# Tuning a nanobody against a DUF7660 protein

The starting design is a 115-residue nanobody with no settled position on its target, a DUF7660 family protein from Betaproteobacteria (possibly one domain of it). All structures and binding outcomes here come from computation, not measurement.

Target: MIATKNKINSRDGLISLLKQMALDLRENPDEWENRNLEDFLEAMASWIEDMDGYYENLGISKEVGLEDFKWRILADVLLAARVYE

Starting nanobody: QVQLQESGGGLVQPGGSLRLSCAASGSVRRIILEGWYRQPPGKQREWVATIIFEVNEFYADSVKGRFAISRDNAKNTVYLQMNDLKPEDTAVYYCNAGSSRWFSWGQGTQVTVSS

The predicted pose of the binder on its target:
Amino acid sequence: MIATKNKINSRDGLISLLKQMALDLRENPDEWENRNLEDFLEAMASWIEDMDGYYENLGISKEVGLEDFKWRILADVLLAARVYE
Amino acid sequence: QVQLQESGGGLVQPGGSLRLSCAASGSVRRIILEGWYRQPPGKQREWVATIIFEVNEFYADSVKGRFAISRDNAKNTVYLQMNDLKPEDTAVYYCNAGSSRWFSWGQGTQVTVSS
Repeated sequence: MIATKNKINSRDGLISLLKQMALDLRENPDEWENRNLEDFLEAMASWIEDMDGYYENLGISKEVGLEDFKWRILADVLLAARVYE
Repeated sequence: QVQLQESGGGLVQPGGSLRLSCAASGSVRRIILEGWYRQPPGKQREWVATIIFEVNEFYADSVKGRFAISRDNAKNTVYLQMNDLKPEDTAVYYCNAGSSRWFSWGQGTQVTVSS
């Protein structure tokens, strides 16, 4: 389980979250539904497909700010992660 | 699904504080979000605060700086710390919890702010 109270609203916050997720997977694998990379990527795609409706149903779409999100940057991060050492 | 049990409501003076609790039981491993809503007398239920993925907190403008949502992961319990309470915060407070596929609601706890 991720035990951080960090607000994820910055580059450094996201870097920290990623490092903590990697550690959490190693230390608490049974708390992860999607433990391998294939399952994790499939879950990401499913969430991306559904997330607008989810945020709208909760009434927090404005606070999330998805309309300002730059999808290309996320795609670059994922593609880079495939090969970056 | 999950069952939610709220507690911590009551009568408090303006400027006072209360902490609401929402304990979850059942299929808790799939909870993605938890939140608090309130229904003031004679009004529609309105959103108060949400915590998503255990870490991302969102607040209604009317409560920012006064209320704090938090989670105790070991107890599967979500809290709403309410500080500097005002008469307009009087309402029945409901917690909810859910995932991409389901949501559950508590039965509500009364908060009354009156001098």

Numbering runs sequentially along each chain rather than following an antibody scheme. Each mutant is compared with the parent, the best design so far, and substitutions are always in the nanobody.

## 1. Positions 30 and 57

Would R to I at position 30 (CDR1), with E to D at position 57 (CDR2), hurt the grip? Prediction: no, binding should hold steady.

I30 rests against target E33 and D57 makes a backbone hydrogen bond with target K7, but these contacts bring no clear advantage. Neither substitution is kept.

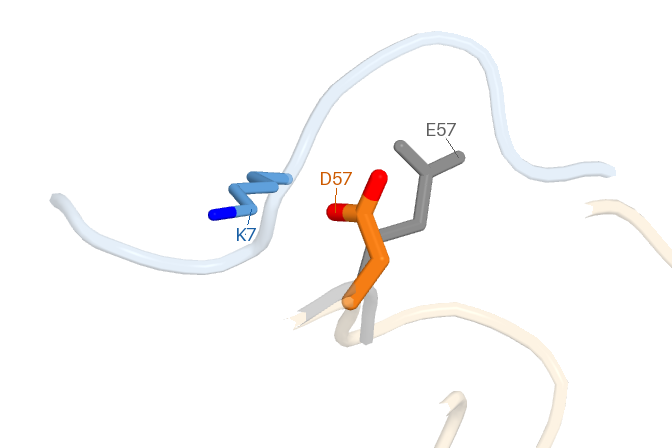
E to D at position 57 with target K7, showing the old side chain in gray, the new in orange and the target in blue. Each close-up shows one of several predicted models, with close polar atoms joined by dashes; only those that persist from model to model count as bonds in the text.

## 2. Positions 53 and 58

Does F to W at position 53, with F to Y at position 58, favor or disfavor binding? Prediction: it does neither.

Both CDR2 residues stay aromatic, and the nanobody still finds no reliable placement. The parent stands.

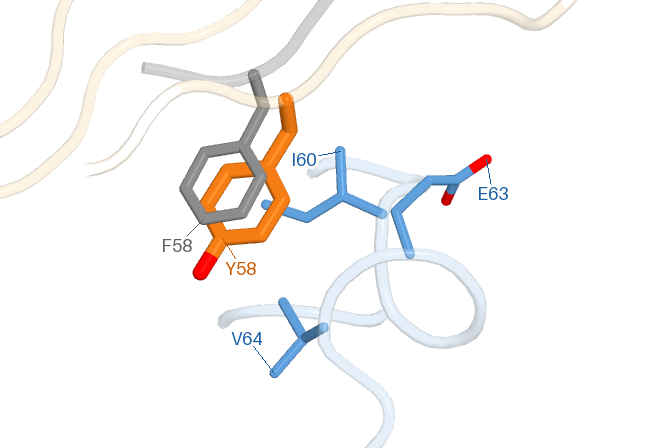
F to Y at position 58, with target I60, E63 and V64.

## 3. Position 33

Does L to F at position 33 compromise binding? Prediction: no, it is a large improvement.

The nanobody now settles, with F33 in CDR1 against the target's helical Y54 and L58. A hydrophobic ring plausibly suits that pair. This mutant becomes the parent.

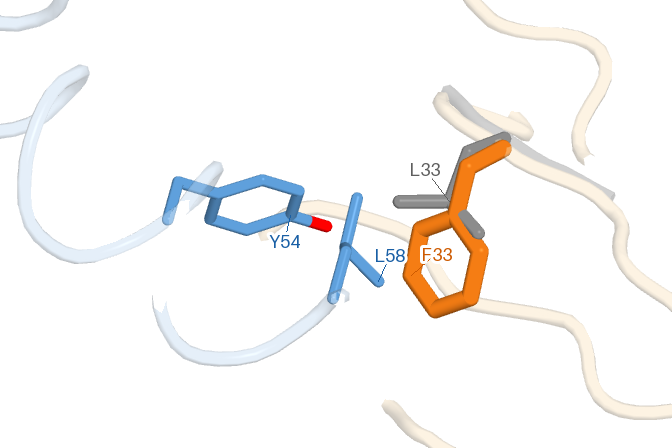
L to F at position 33, with target Y54 and L58.

## 4. Position 33

Does F to V at position 33 raise, lower or preserve binding? Prediction: it preserves it.

Valine reaches the same two residues. Nanobody R30 loses hydrogen bonds to the target backbone at D30 and E31, while nanobody I52, E57 and F103 gain contacts. A ring is evidently optional, and the contacts don't explain why leucine fares worse. F33 stays.

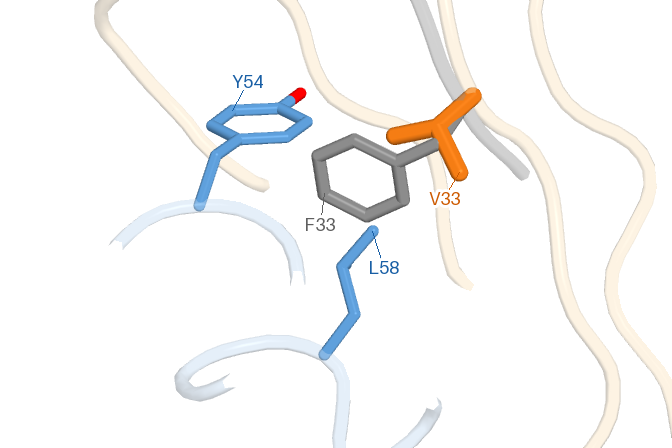
F to V at position 33, with target Y54 and L58.

## 5. Position 32

Does I to F at position 32 leave affinity unchanged? Prediction: no, affinity increases.

Both side chains lie against target Y54 from CDR1, but phenylalanine probably offers the tyrosine a broader surface. Nanobody V55 also gains contact with target I8. F32 joins the parent.

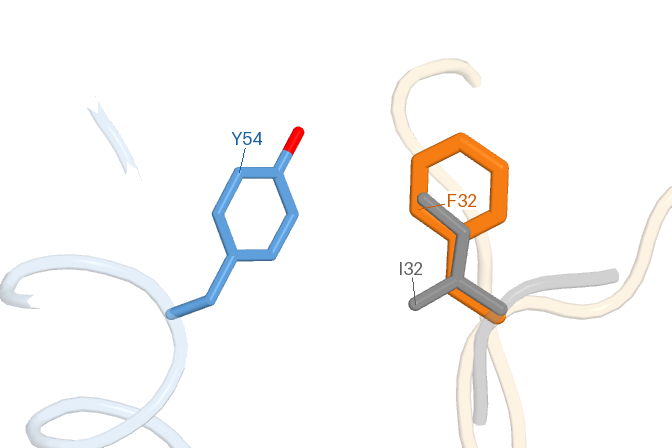
I to F at position 32, with target Y54.

## 6. Positions 30 and 55

Is binding enhanced by R to Y at position 30 with V to F at position 55? Prediction: no, it is diminished.

Y30 still touches target E33 but cannot keep arginine's salt bridge, although nanobody R101 forms one instead. In CDR2, F55 meets target T4 and I8 as valine does. Either substitution could be responsible, and both are dropped.

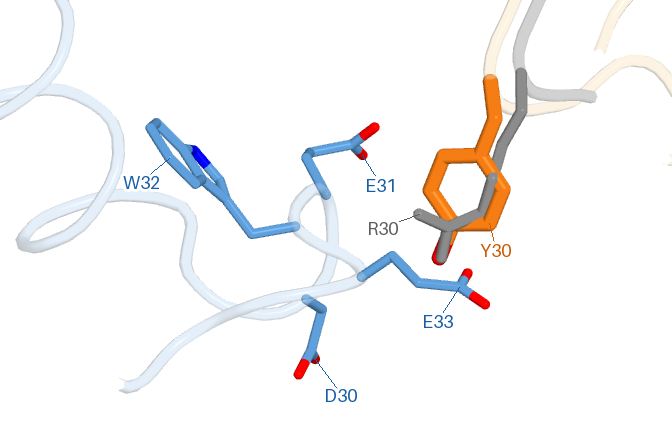
R to Y at position 30, with target D30, E31, W32 and E33.

## 7. Position 30

Would R to T at position 30 hurt the grip? Prediction: yes, it would weaken binding.

Short, neutral threonine loses both the packing and the salt bridge with target E33, and nanobody T50 slips off target I60. Arginine's reach and charge seem to matter on this acidic loop, and R30 stays.

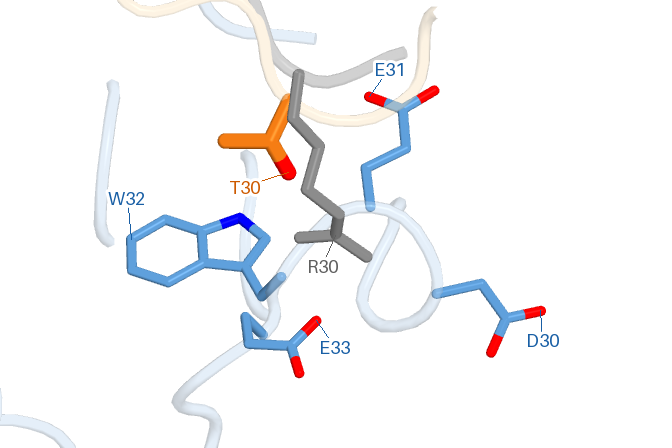
R to T at position 30, with target D30, E31, W32 and E33.

## 8. Position 57

Does E to N at position 57 favor or disfavor binding? Prediction: neither.

The salt bridge to target K7 disappears, while nanobody R29 gains a hydrogen bond to target D30's backbone and nanobody N56 meets target I8. The bridge may be dispensable or compensated for. The parent keeps E57.

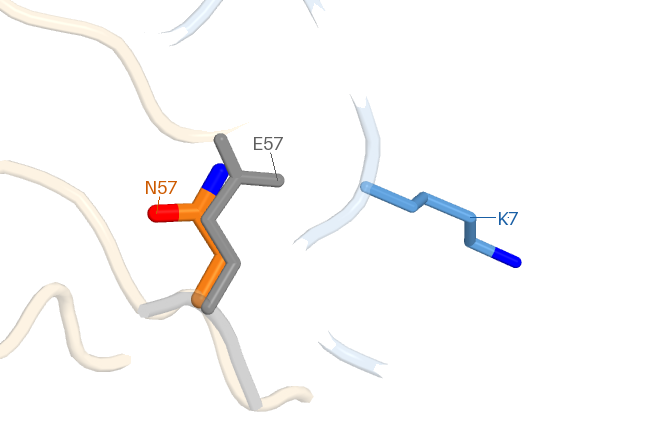
E to N at position 57, with target K7.

## 9. Position 30

Does R to S at position 30 compromise binding? Prediction: yes, it does.

Serine makes no lasting contact with the target. Nothing else shifts noticeably, which points to arginine's lost hold on target E33. R30 remains.

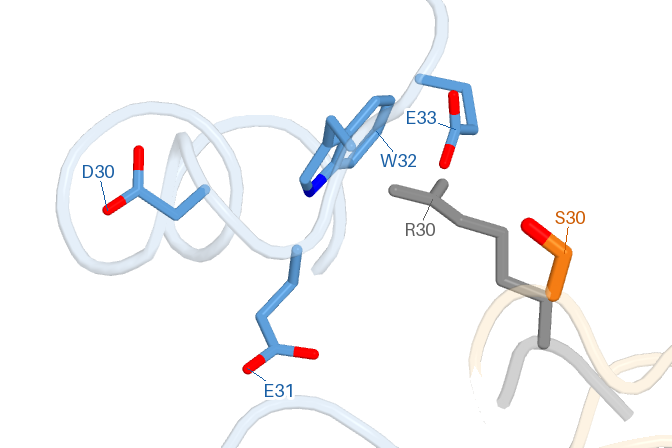
R to S at position 30, with target D30, E31, W32 and E33.

## 10. Positions 30 and 59

Consider R to N at position 30 with Y to S at position 59. Does the pair raise, lower or preserve binding? Prediction: it lowers it.

N30 hydrogen-bonds to target E33, probably a poor replacement for a salt bridge. In CDR2, Y59 only grazes target K7 and E63, and serine grazes E63 alone. Packing on target Y55 and I60 also goes. The two effects can't be separated, and neither substitution is kept.

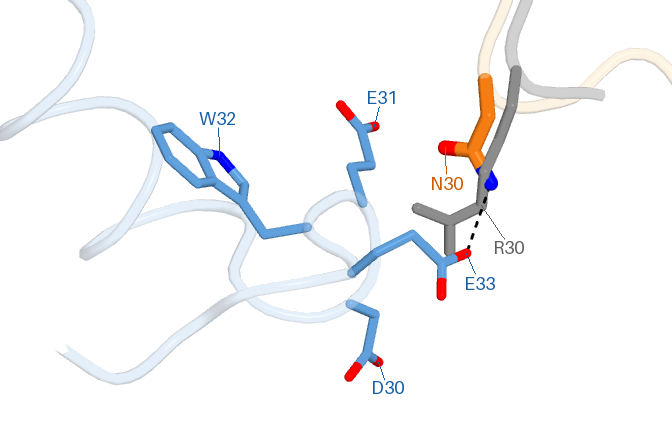
R to N at position 30, with target D30, E31, W32 and E33.

## 11. Position 100

Does S to V at position 100 leave affinity intact? Prediction: no, affinity drops sharply.

In CDR3, serine just brushes target Y54, whereas valine presses against it. Nanobody T50 loses target I60, but the contacts don't readily explain so large a drop. The parent is unchanged.

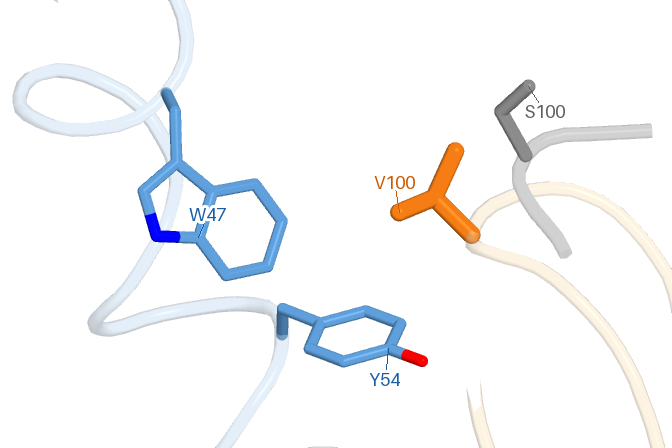
S to V at position 100, with target W47 and Y54.

## 12. Positions 30 and 33

Is binding enhanced by R to L at position 30 with F to M at position 33? Prediction: no, it is greatly diminished.

The parent's charge pairing with target E33 and its ring against target Y54 and L58 go together, and the nanobody no longer docks convincingly. Neither substitution can be singled out, and both are discarded.

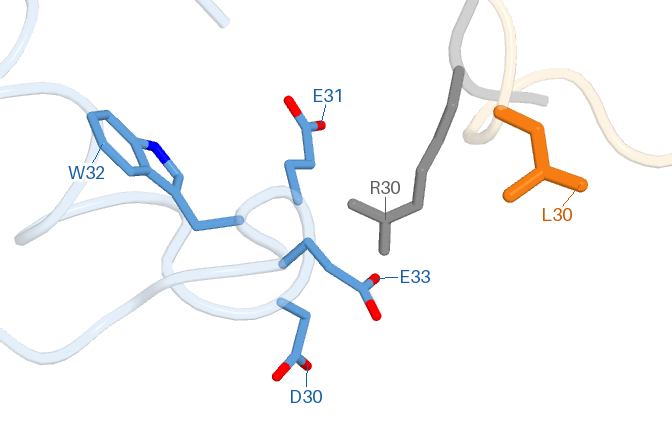
R to L at position 30, with target D30, E31, W32 and E33.

## 13. Position 55

Would V to T at position 55 hurt the grip? Prediction: yes, it would weaken binding greatly.

Valine sits against target T4 and I8, while threonine only skims these and target I2 and A3. Nanobody T50 also leaves target I60. The two side chains are similar in shape, so the hydroxyl probably suits this spot poorly. V55 stays.

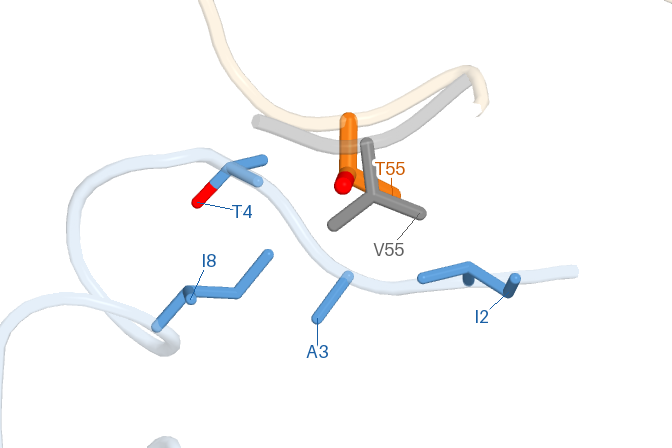
V to T at position 55, with target I2, A3, T4 and I8.

## 14. Positions 33 and 50

Does F to W at position 33, with T to S at position 50, favor or disfavor binding? Prediction: it does neither.

Tryptophan keeps the contacts with target Y54 and L58, suggesting room for a larger ring. In CDR2, serine loosens threonine's contact with target I60. The parent stands.

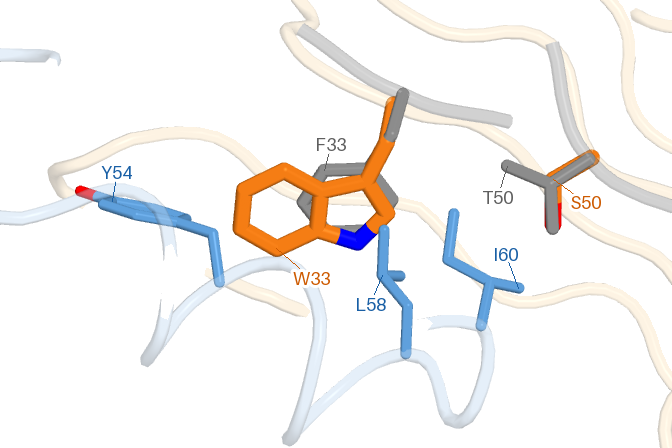
F to W at position 33 and T to S at position 50, with target Y54, L58 and I60.

## 15. Position 32

Does F to V at position 32 compromise binding? Prediction: yes, severely.

Valine still touches target Y54, and nanobody R29 and S100 gain contacts while T50 loses one. With isoleucine also trailing phenylalanine, a broad ring seems to suit this position best. F32 remains.

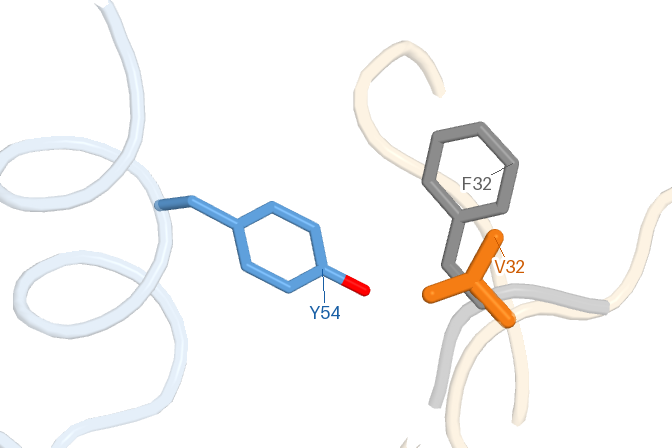
F to V at position 32, with target Y54.

## 16. Positions 58 and 100

Consider F to L at position 58 with S to K at position 100. Does the pair raise, lower or preserve binding? Prediction: it raises it.

Nanobody F58 lies against target I60, E63 and V64, whereas leucine only brushes I60 and V64. Lysine, like serine, grazes target Y54. Nanobody T50, I52 and V55 each lose a contact, so the contacts don't explain the gain. Both substitutions enter the parent, with the credit unresolved.

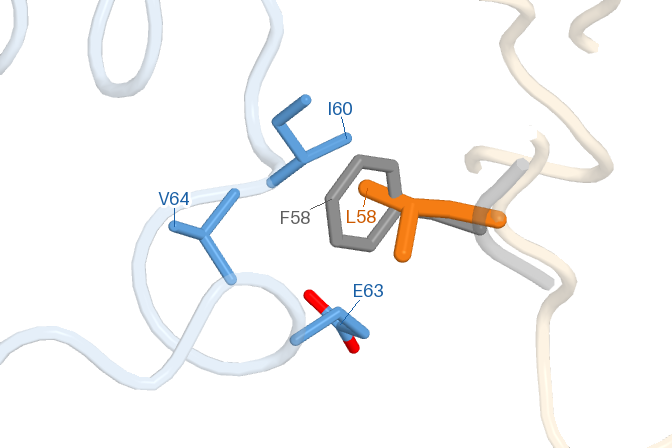
F to L at position 58, with target I60, E63 and V64.

## 17. Position 98

Does G to V at position 98 leave affinity intact? Prediction: yes, it is intact.

Valine gives CDR3 a contact with target Y54 that glycine lacks, and nanobody N56 meets target I8. The extra packing brings no clear benefit, so G98 stays.

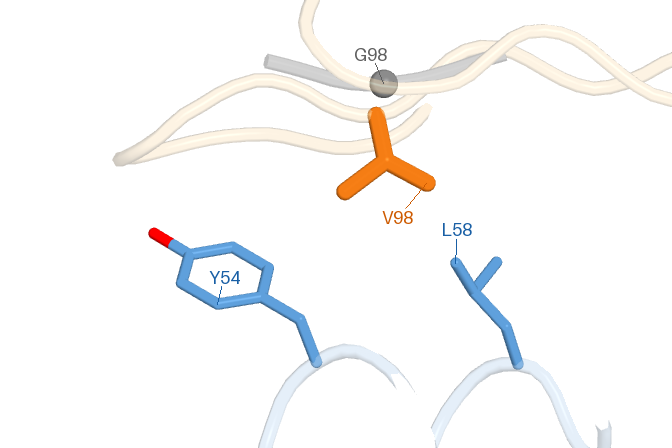
G to V at position 98, with target Y54 and L58.

## What this target wants

The best design is mutant 16, carrying F32, F33, L58 and K100. It is predicted to bind far better than the start, with moderate confidence in the modelled interface.

Final nanobody: QVQLQESGGGLVQPGGSLRLSCAASGSVRRIFFEGWYRQPPGKQREWVATIIFEVNELYADSVKGRFAISRDNAKNTVYLQMNDLKPEDTAVYYCNAGSKRWFSWGQGTQVTVSS

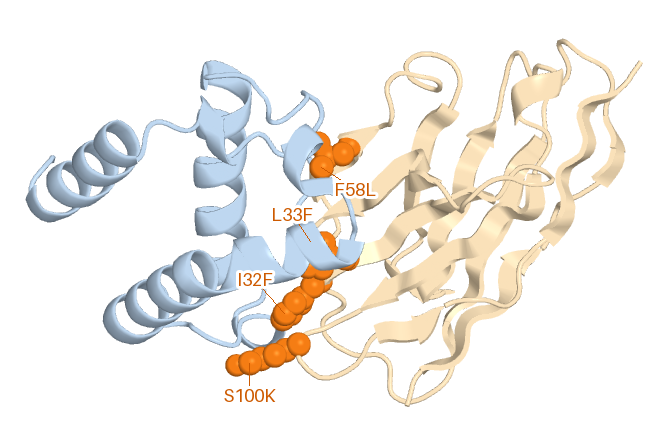
The final complex, with the target pale blue, the nanobody pale orange and side chains that differ from the start as orange spheres.

The predictions favor a hydrophobic core in CDR1. Position 32 prefers phenylalanine, against target W47 and Y54. Position 33, against target Y54 and L58, accepts phenylalanine, valine or (alongside S50) tryptophan. On the flanks, they favor arginine at 30 for target E31 and E33, and nonpolar valine at 55 for target I8.

Nanobody F53 adds packing on target W47. From the framework, Y37 hydrogen-bonds to target L58's backbone, W47 meets target I60 and E63, and N73 touches target M1, though none of these three is varied.

The predictions favor L58 and K100 as a pair, and argue against short neutral residues at 30, valine at 32 or 100, leucine at 33 and threonine at 55. Simply adding contact with target Y54 is not enough to improve predicted binding.